# Side-chain changes in a minibinder against a CBS domain-containing protein

The starting design was a 93-residue helical minibinder, modelled with its first and third helices against the target, a CBS domain-containing protein. All structures and binding outcomes here were computed, and none was measured in the laboratory.

Target: MKQRVPVSQIMSKELVTLTPTQSLYEAERLFKKHNIRHIPVVEGDKLIGIVSYSDLLRISFADMTDGEEEVTSVVYDMYTIPQIMAKTPLTVSADTSIKEVAEILADQSFHSIPVVDNGRLVGLVTTTDLIKYLLEQY

Starting design: SRELEEIRRGTERVRQRAKVLVRKLRRATPGERPAVAAELRTAKPRIQTTVDQLQRRIAGQAGDKENAAAYAELNHHLGVQANLANYLLGKVN

The predicted pose of the binder on its target:
């Protein structure tokens, strides 16, 4: 590519977030409501972690099958967001190029990266965002 | 491997025991609650001992790289099961 394009041009800016005091029930509700797989955790606008839907599944006693809701509700009561979140998520800055973001995502097993500016969460970039950008180039 | 399958079966037995205890506590009437509390006080240390034993066996399998991911998942689930048993005991103490 001849021009450097910053990730800020393609990233999602209207973000669903969690705070460390919110419950795992709220996290599950947000995952389902917005059909998303990752939610950044913030204190104010400071990024402190990220929770994935798979993080919830790993602590539940059910693999999304019926009959485990009673047990899952107790497990959700006993854990907090800070206890299950990834505390050092990989991030990029808003001026990181989409090429650099694509290289990171190509080498990793996850599909999104928080975008920060001086520790402040300003966006989220996904493999879907990259694919949409690529399609716009044809 | 035979060891992975034995640990998997042990993990499932602990999981099923923990589920029964959750259901008993959630469904207990006020009159039933003292009996469930007594059951939890007996069950929690037995669950913890079994979890510790299974986790030590998993640690002994560090050389089994082919099954490393499966052992890591079992180790994680055992940790959750022990935490759940301890949480339930806290609810009745």
């Amino acid at each position: 590519m001849k021009q450097r394009v910053p990730v800020s041009q393609i990233m999602s800016k209207e973000l669903v977030t969690l705070t460390p005091t919110q419950s795992l029930y709220e996290a599950e509700r947000l995952f389902k409501k917005h059909n998303i797989r990752h939610i950044p955790v913030v204190e104010g606008d400071k990024l402190i972690g990220i929770v994935s839907y798979s993080d919830l599944l790993r602590i539940s006693f059910a693999d999304m099958t019926d009959g485990e809701e009673e047990v899952t509700s107790v497990v959700y009561d006993m854990y907090t967001i800070p206890q299950i979140m990834a505390k050092t998520p990989l991030t990029v800055s808003a001026d990181t190029s989409i090429k650099e973001v694509a290289e990171i995502l190509a080498d990793q097993s996850f599909h999104s990266i928080p975008v920060v500016d001086n520790g402040r969460l300003v966006g989220l970039v996904t493999t879907t965002d990259l694919i949409k950008y690529l399609l716009e180039q044809y | 491997s035979r060891e992975l399958e034995e640990i998997r079966r042990g993990t499932e037995r602990v999981r099923q025991r923990a589920k029964v205890l959750v259901r008993k506590l959630r469904r207990a009437t006020p009159g039933e609650r003292p009996a469930v509390a007594a059951e939890l006080r007996t069950a929690k240390p037995r669950i913890q001992t079994t979890v510790d034993q299974l986790q030590r066996r998993i640690a002994g399998q560090a050389g089994d790289k082919e099954n490393a991911a499966a052992y890591a998942e079992l180790n994680h689930h055992l940790g959750v099961q022990a935490n759940l048993a301890n949480y339930l005991l806290g609810k009745v103490n």

On binder helix 1, R15 and K19 lay against target F61 and paired with target E68, while R27 paired with target E70. On helix 3, E73 and H76 met target R58, and N83 hydrogen-bonded to target Y79. Binder V22, V80, L84 and Y87 covered a hydrophobic surface formed by target I59, F61, V71, V74, V75 and M78. Every change below was made in the binder.

## Mutant 1

V22->L with R26->K gave weaker predicted binding than the starting design, which was retained. On helix 1, V22 had rested on target V71 and V74, and R26 on target V74. The mutant could not be placed reliably; the larger leucine may have crowded this patch.

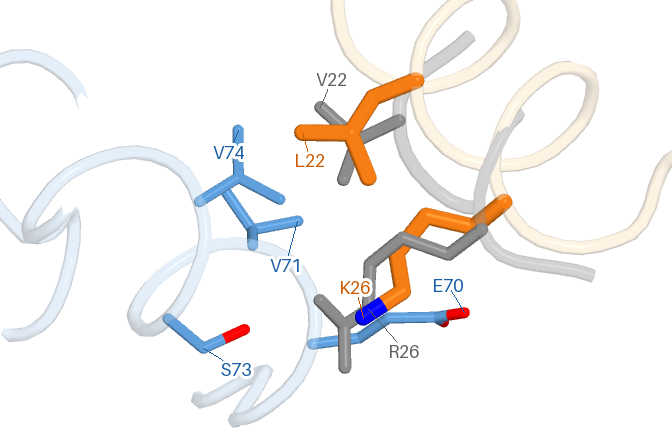
V22->L and R26->K near target E70, V71, S73 and V74, with old side chains gray, new ones orange and target residues blue. Throughout, dashed lines are the polar contacts of just the one model drawn; a bond that most other predictions lack is treated as absent in the text.

## Mutant 2

E12->W and K19->P improved predicted binding, making this the best design so far. Both lie on helix 1. E12 had lacked a stable contact, whereas tryptophan lay against target M64, as binder R15 and Q16 now did. Proline kept the contact with target V71 but gave up lysine's contact with target F61 and salt bridge to target E68. Covering the hydrophobic methionine may have outweighed those losses.

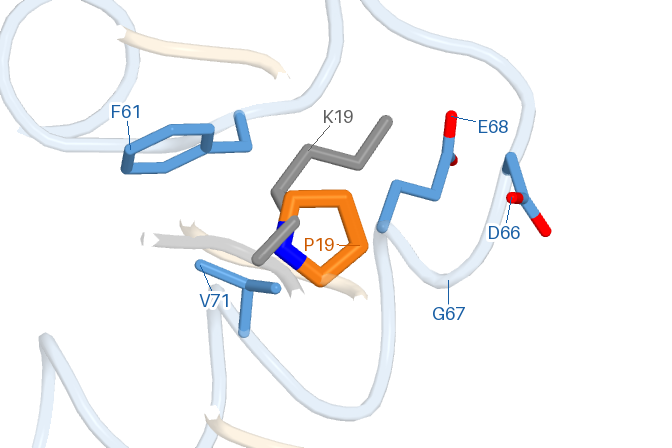
K19->P beside target F61, E68 and V71.

## Mutant 3

With R27->Q and E73->D, predicted binding was essentially unchanged, and neither change was kept. Glutamine on helix 1 lost the salt bridge to target E70, suggesting that this pair contributed little. On helix 3, E73 had no persistent partner by this stage, and aspartate only grazed target R58.

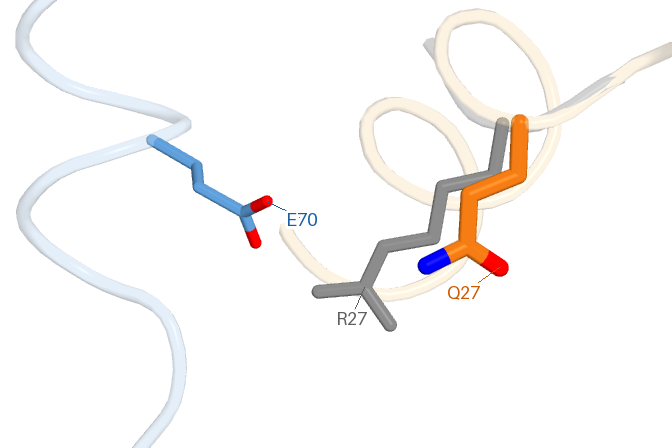
R27->Q beside target E70.

## Mutant 4

G79->V plus N83->L, both on helix 3, scored far below mutant 2 and yielded no dependable binding mode. Binder G79 had made no regular contact, but N83 had hydrogen-bonded to target Y79, which a leucine side chain cannot do. Valine also added bulk where there had been none.

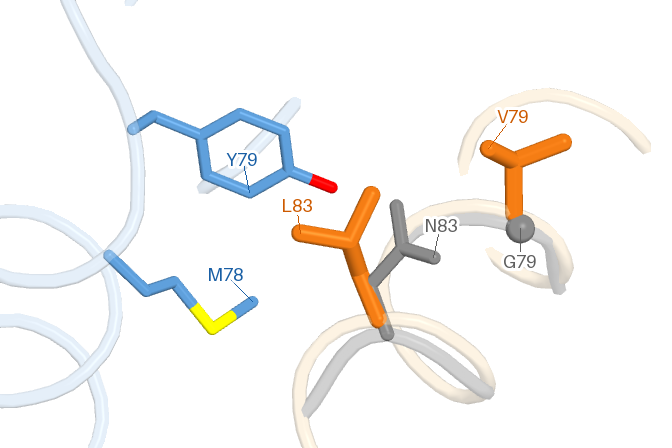
N83->L and G79->V near target M78 and Y79, overlaid on the earlier pose.

## Mutant 5

Predicted binding was much weaker after E73->L and Y87->D, and the binder's position became uncertain. E73 had been without a steady partner, whereas Y87, further along helix 3, had covered target V74 and M78. A short, charged aspartate was probably a poor match for those nonpolar residues.

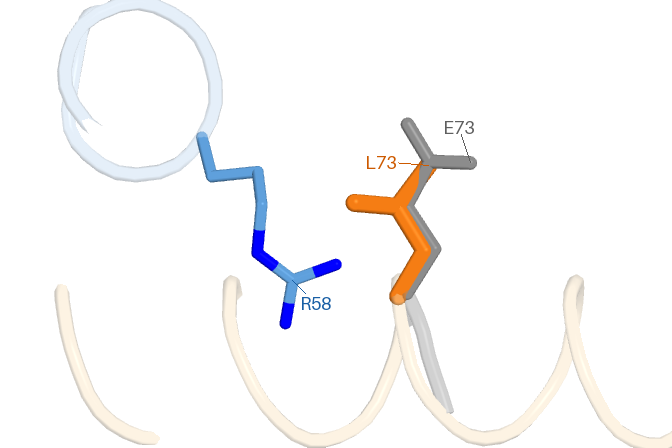
E73->L near target R58, overlaid on the earlier pose.

## Mutant 6

R15->I with N83->P sharply reduced predicted binding, leaving no credible arrangement of the complex. R15 had lain against target F61 and M64 and paired with target D63, a salt bridge isoleucine cannot form. Proline removed the group that bonded to target Y79 and may have distorted helix 3.

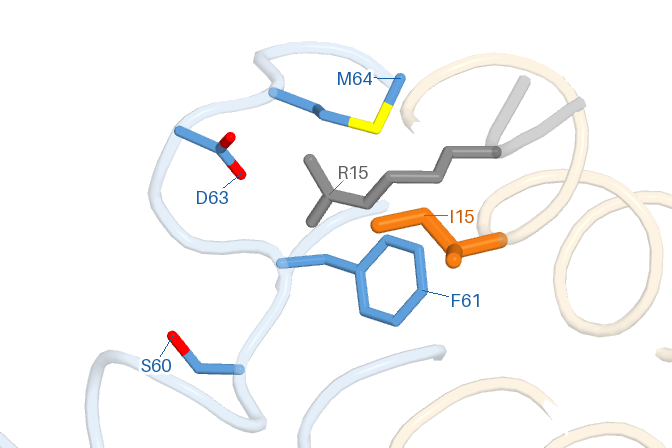
R15->I near target F61, D63 and M64, overlaid on the earlier pose.

## Mutant 7

Combining R15->I with P19->Y also scored far below the best design so far, without a reliable placement. A large ring replaced the compact proline that had touched target V71. Losing R15 was common to this mutant and the previous one, although neither isolated its effect.

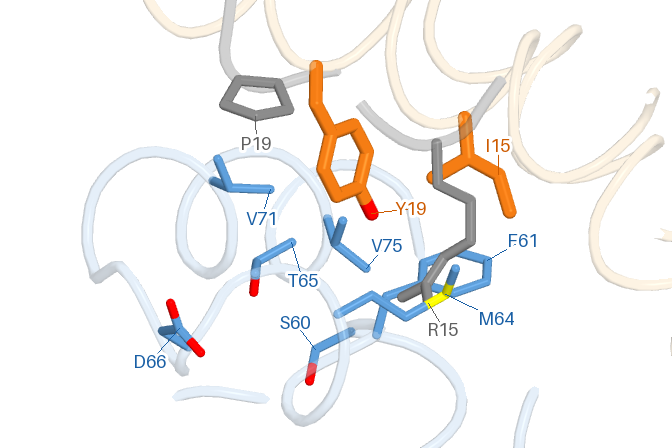
P19->Y and R15->I near target F61, M64, T65 and V71.

## Mutant 8

H77->Q and N83->L made predicted binding much weaker, and the binding mode was unresolved. On helix 3, H77 had contacted target R58 and hydrogen-bonded to its backbone. As in mutant 4, leucine could not bond to target Y79, pointing to a possible need for a polar residue at binder position 83.

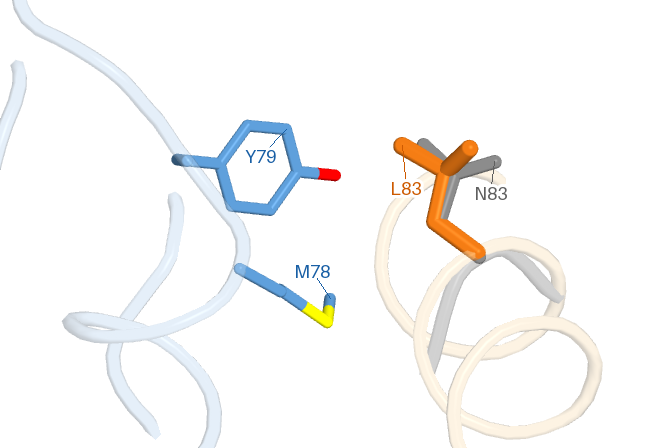
N83->L near target M78 and Y79, overlaid on the earlier pose.

## Mutant 9

H76->N with N83->D scored above mutant 2 and became the best design so far. Asparagine preserved histidine's contact and backbone hydrogen bond with target R58. Aspartate kept the hydrogen bond to target Y79 and also lay against that residue. A carboxylate is a good acceptor for a tyrosine hydroxyl, which may explain the gain, but the changes were not separated.

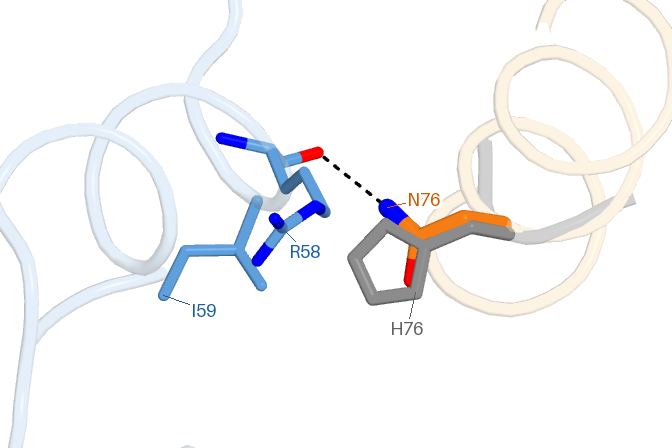
H76->N beside target R58 and I59.

## Mutant 10

Predicted binding was stronger again with H77->D and Q81->A, and both helix 3 changes were carried forward. H77 had by then only brushed target R58 and D63; aspartate formed a salt bridge with target R58, a plausible source of improvement. Position 81 remained marginal to target F61. Elsewhere, binder R15 gained a hydrogen bond to the target R58 backbone as N76 lost its own, and P19 reached target F61 and T65.

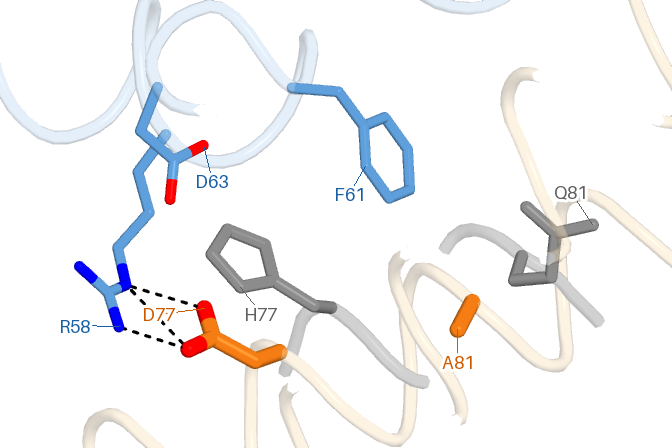
H77->D and Q81->A near target R58, F61 and D63.

## Mutant 11

R15->W with D83->N greatly reduced predicted binding relative to mutant 10. Tryptophan still covered target F61 and M64 but lost the salt bridge to target D63 and the hydrogen bond to the target R58 backbone, suggesting that packing alone could not replace arginine. Asparagine still bonded to target Y79 but no longer nestled against it or target M78.

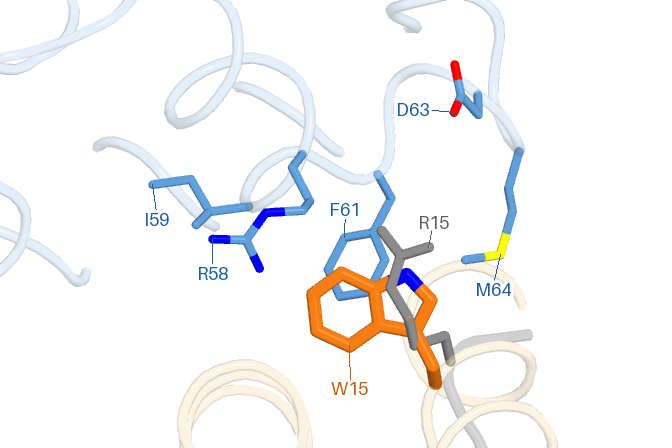
R15->W among target R58, F61, D63 and M64.

## Mutant 12

L84->I and Y87->R scored far lower than mutant 10. On helix 3, isoleucine kept target M78 but exchanged target F61 for V74. Arginine left target M78 and formed a salt bridge with target D77. The binder shifted, and its R15 lost contacts with target R58, D63 and M64, losses that the new charge pair apparently could not offset.

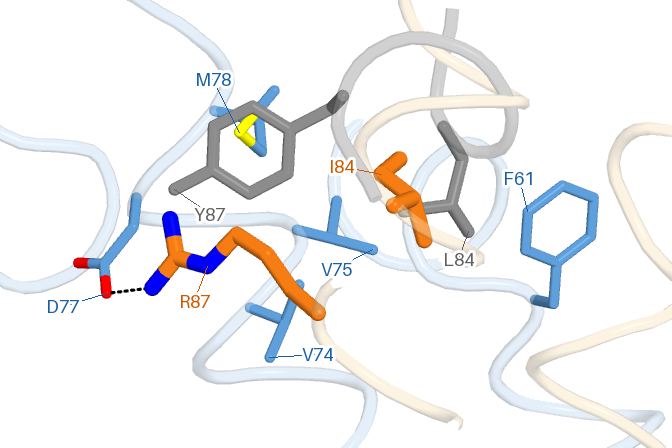
L84->I and Y87->R near target F61, V74, D77 and M78.

## Mutant 13

For V22->Q with D77->T, predicted binding was far weaker and no convincing complex emerged. Glutamine put a polar group where valine had met target V71 and V74, while threonine lacked the charge that had paired with target R58. Either could have been responsible.

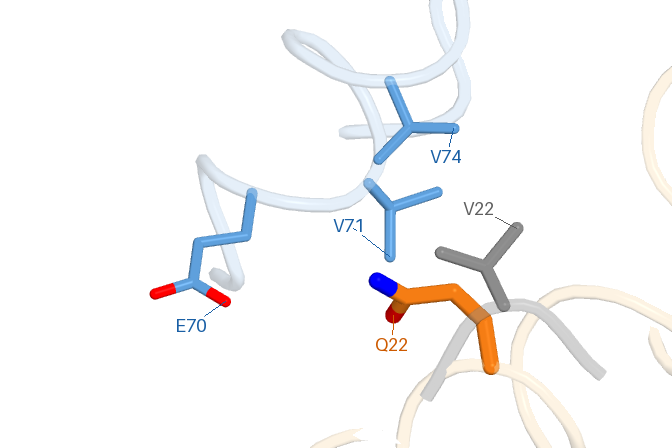
V22->Q near target E70, V71 and V74.

## Mutant 14

E73->T and L84->Y strongly reduced predicted binding. Threonine still touched target R58 but lost the salt bridge that E73 made in mutant 10. Tyrosine kept leucine's contacts with target F61 and M78, added target V74 and V75, and bonded to the target V71 backbone. These additions came with losses at target E68 and E70, so the larger ring may have disturbed the fit of helix 1.

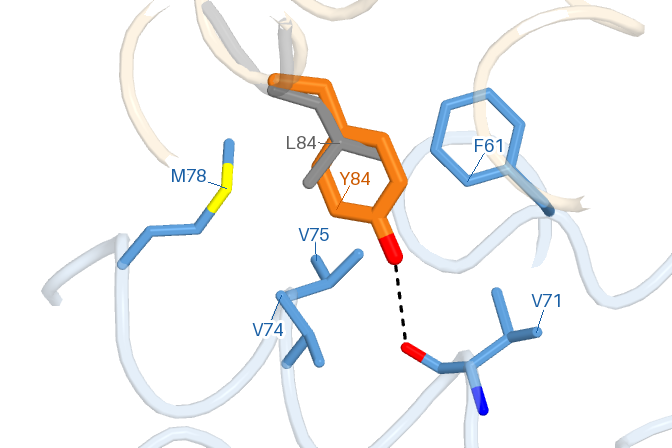
L84->Y among target F61, V71, V74, V75 and M78.

## Mutant 15

N76->H with Y87->S scored well below the best design so far and could not be positioned with confidence. N76 had only skimmed target I59, and histidine had been tolerated there earlier. The likelier cause was serine, too small to cover target V74 and M78 as tyrosine had.

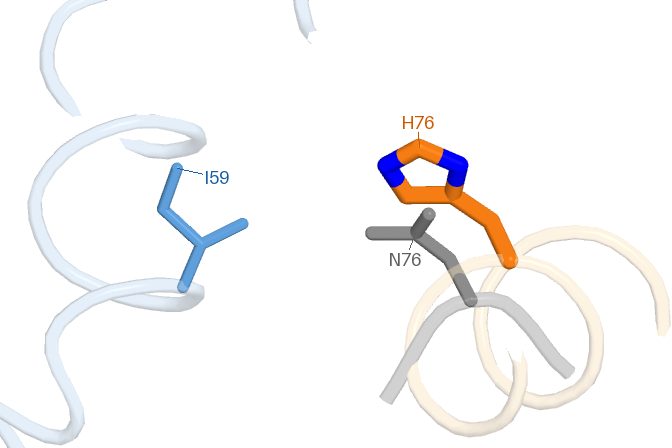
N76->H near target I59, overlaid on the earlier pose.

## Mutant 16

Predicted binding fell steeply with R15->N and R26->E, leaving the orientation undetermined. Asparagine lacked the reach and charge with which R15 had engaged target F61, D63 and M64. R26 had hydrogen-bonded to target S73 and the target E70 backbone; glutamate may instead have been repelled by that acidic stretch.

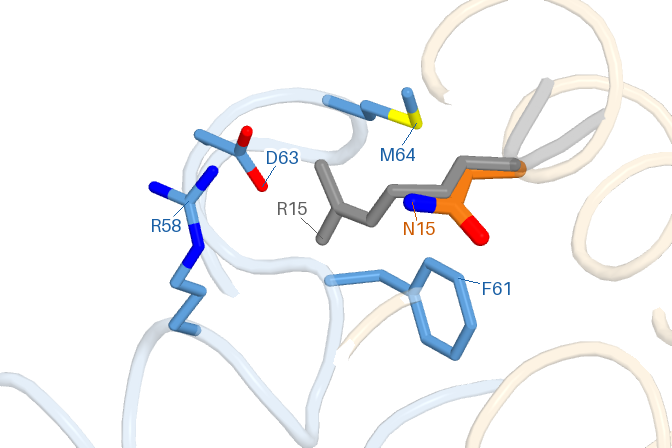
R15->N near target R58, F61, D63 and M64, overlaid on the earlier pose.

## Mutant 17

A18->D plus Y87->Q gave much weaker predicted binding. On helix 1, aspartate touched target F61 as alanine had, but placed a charge against its nonpolar ring. Glutamine retained target M78 and lost target V74, and binder V80 separated from target F61. Both changes probably made the hydrophobic interface less complementary.

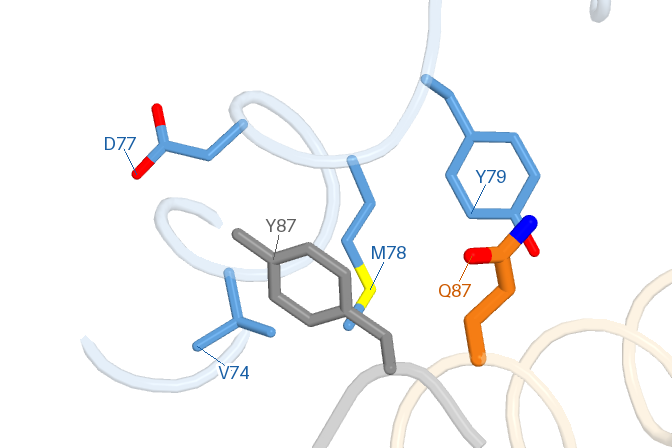
Y87->Q near target V74, D77, M78 and Y79.

## Mutant 18

With P19->W and R26->S, predicted binding was reduced. Tryptophan kept proline's contacts with target F61, T65 and V71 and added target M64, but binder A18 lost its contact with target F61. Serine touched target E70 without arginine's hydrogen bonds to that residue's backbone and target S73, which may have cost more than the ring supplied.

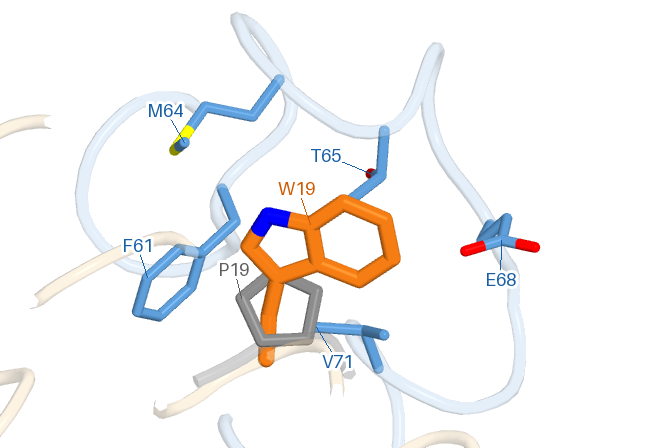
P19->W among target F61, M64, T65 and V71.

## Mutant 19

R23->E with D77->E scored far below mutant 10, with no trustworthy placement. Binder R23, on helix 1, had paired with target E68, so the reversal likely introduced repulsion. Glutamate at position 77 preserved the charge facing target R58, although its extra length may have fitted poorly.

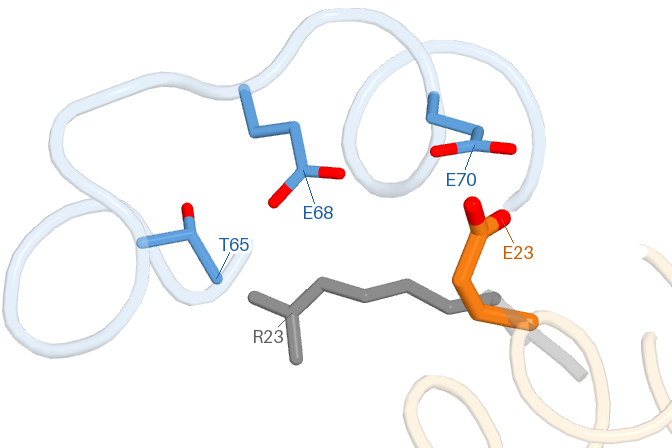
R23->E near target T65, E68 and E70, overlaid on the earlier pose.

## The best design and what the predictions favor

Mutant 10 was the best overall, combining E12->W, K19->P, H76->N, H77->D, Q81->A and N83->D. Its interface was modelled with confidence, and its predicted binding was far stronger than that of the starting design.

Final design: SRELEEIRRGTWRVRQRAPVLVRKLRRATPGERPAVAAELRTAKPRIQTTVDQLQRRIAGQAGDKENAAAYAELNNDLGVAADLANYLLGKVN

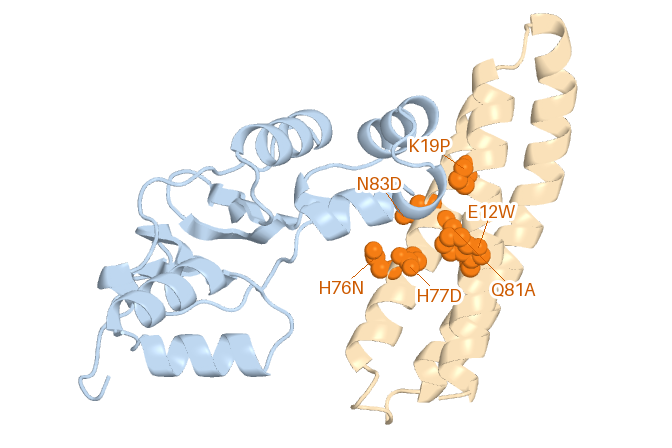
The whole final complex, with the target pale blue, the binder pale orange and side chains differing from the start shown as orange spheres.

Because changes came in pairs, preferences at individual positions remained inferences. The predictions favored nonpolar coverage of target F61, V71, V74 and M78 by compact binder residues A18, P19, V22 and V80, together with L84 and aromatic Y87. Binder W12 extended this coverage to target M64.

Around that core, they favored matched polar groups: binder R15 against target D63, R23 and R26 along target E68 to S73, acidic E73 and D77 against target R58, and D83 bonded to target Y79. Binder R27 appeared more dispensable.

On these predictions, a binder should avoid losing R15 or Y87, nonpolar residues at position 83, added bulk at 19, 22 or 84, charge against the hydrophobic patch, and acidic residues facing target E68 and E70.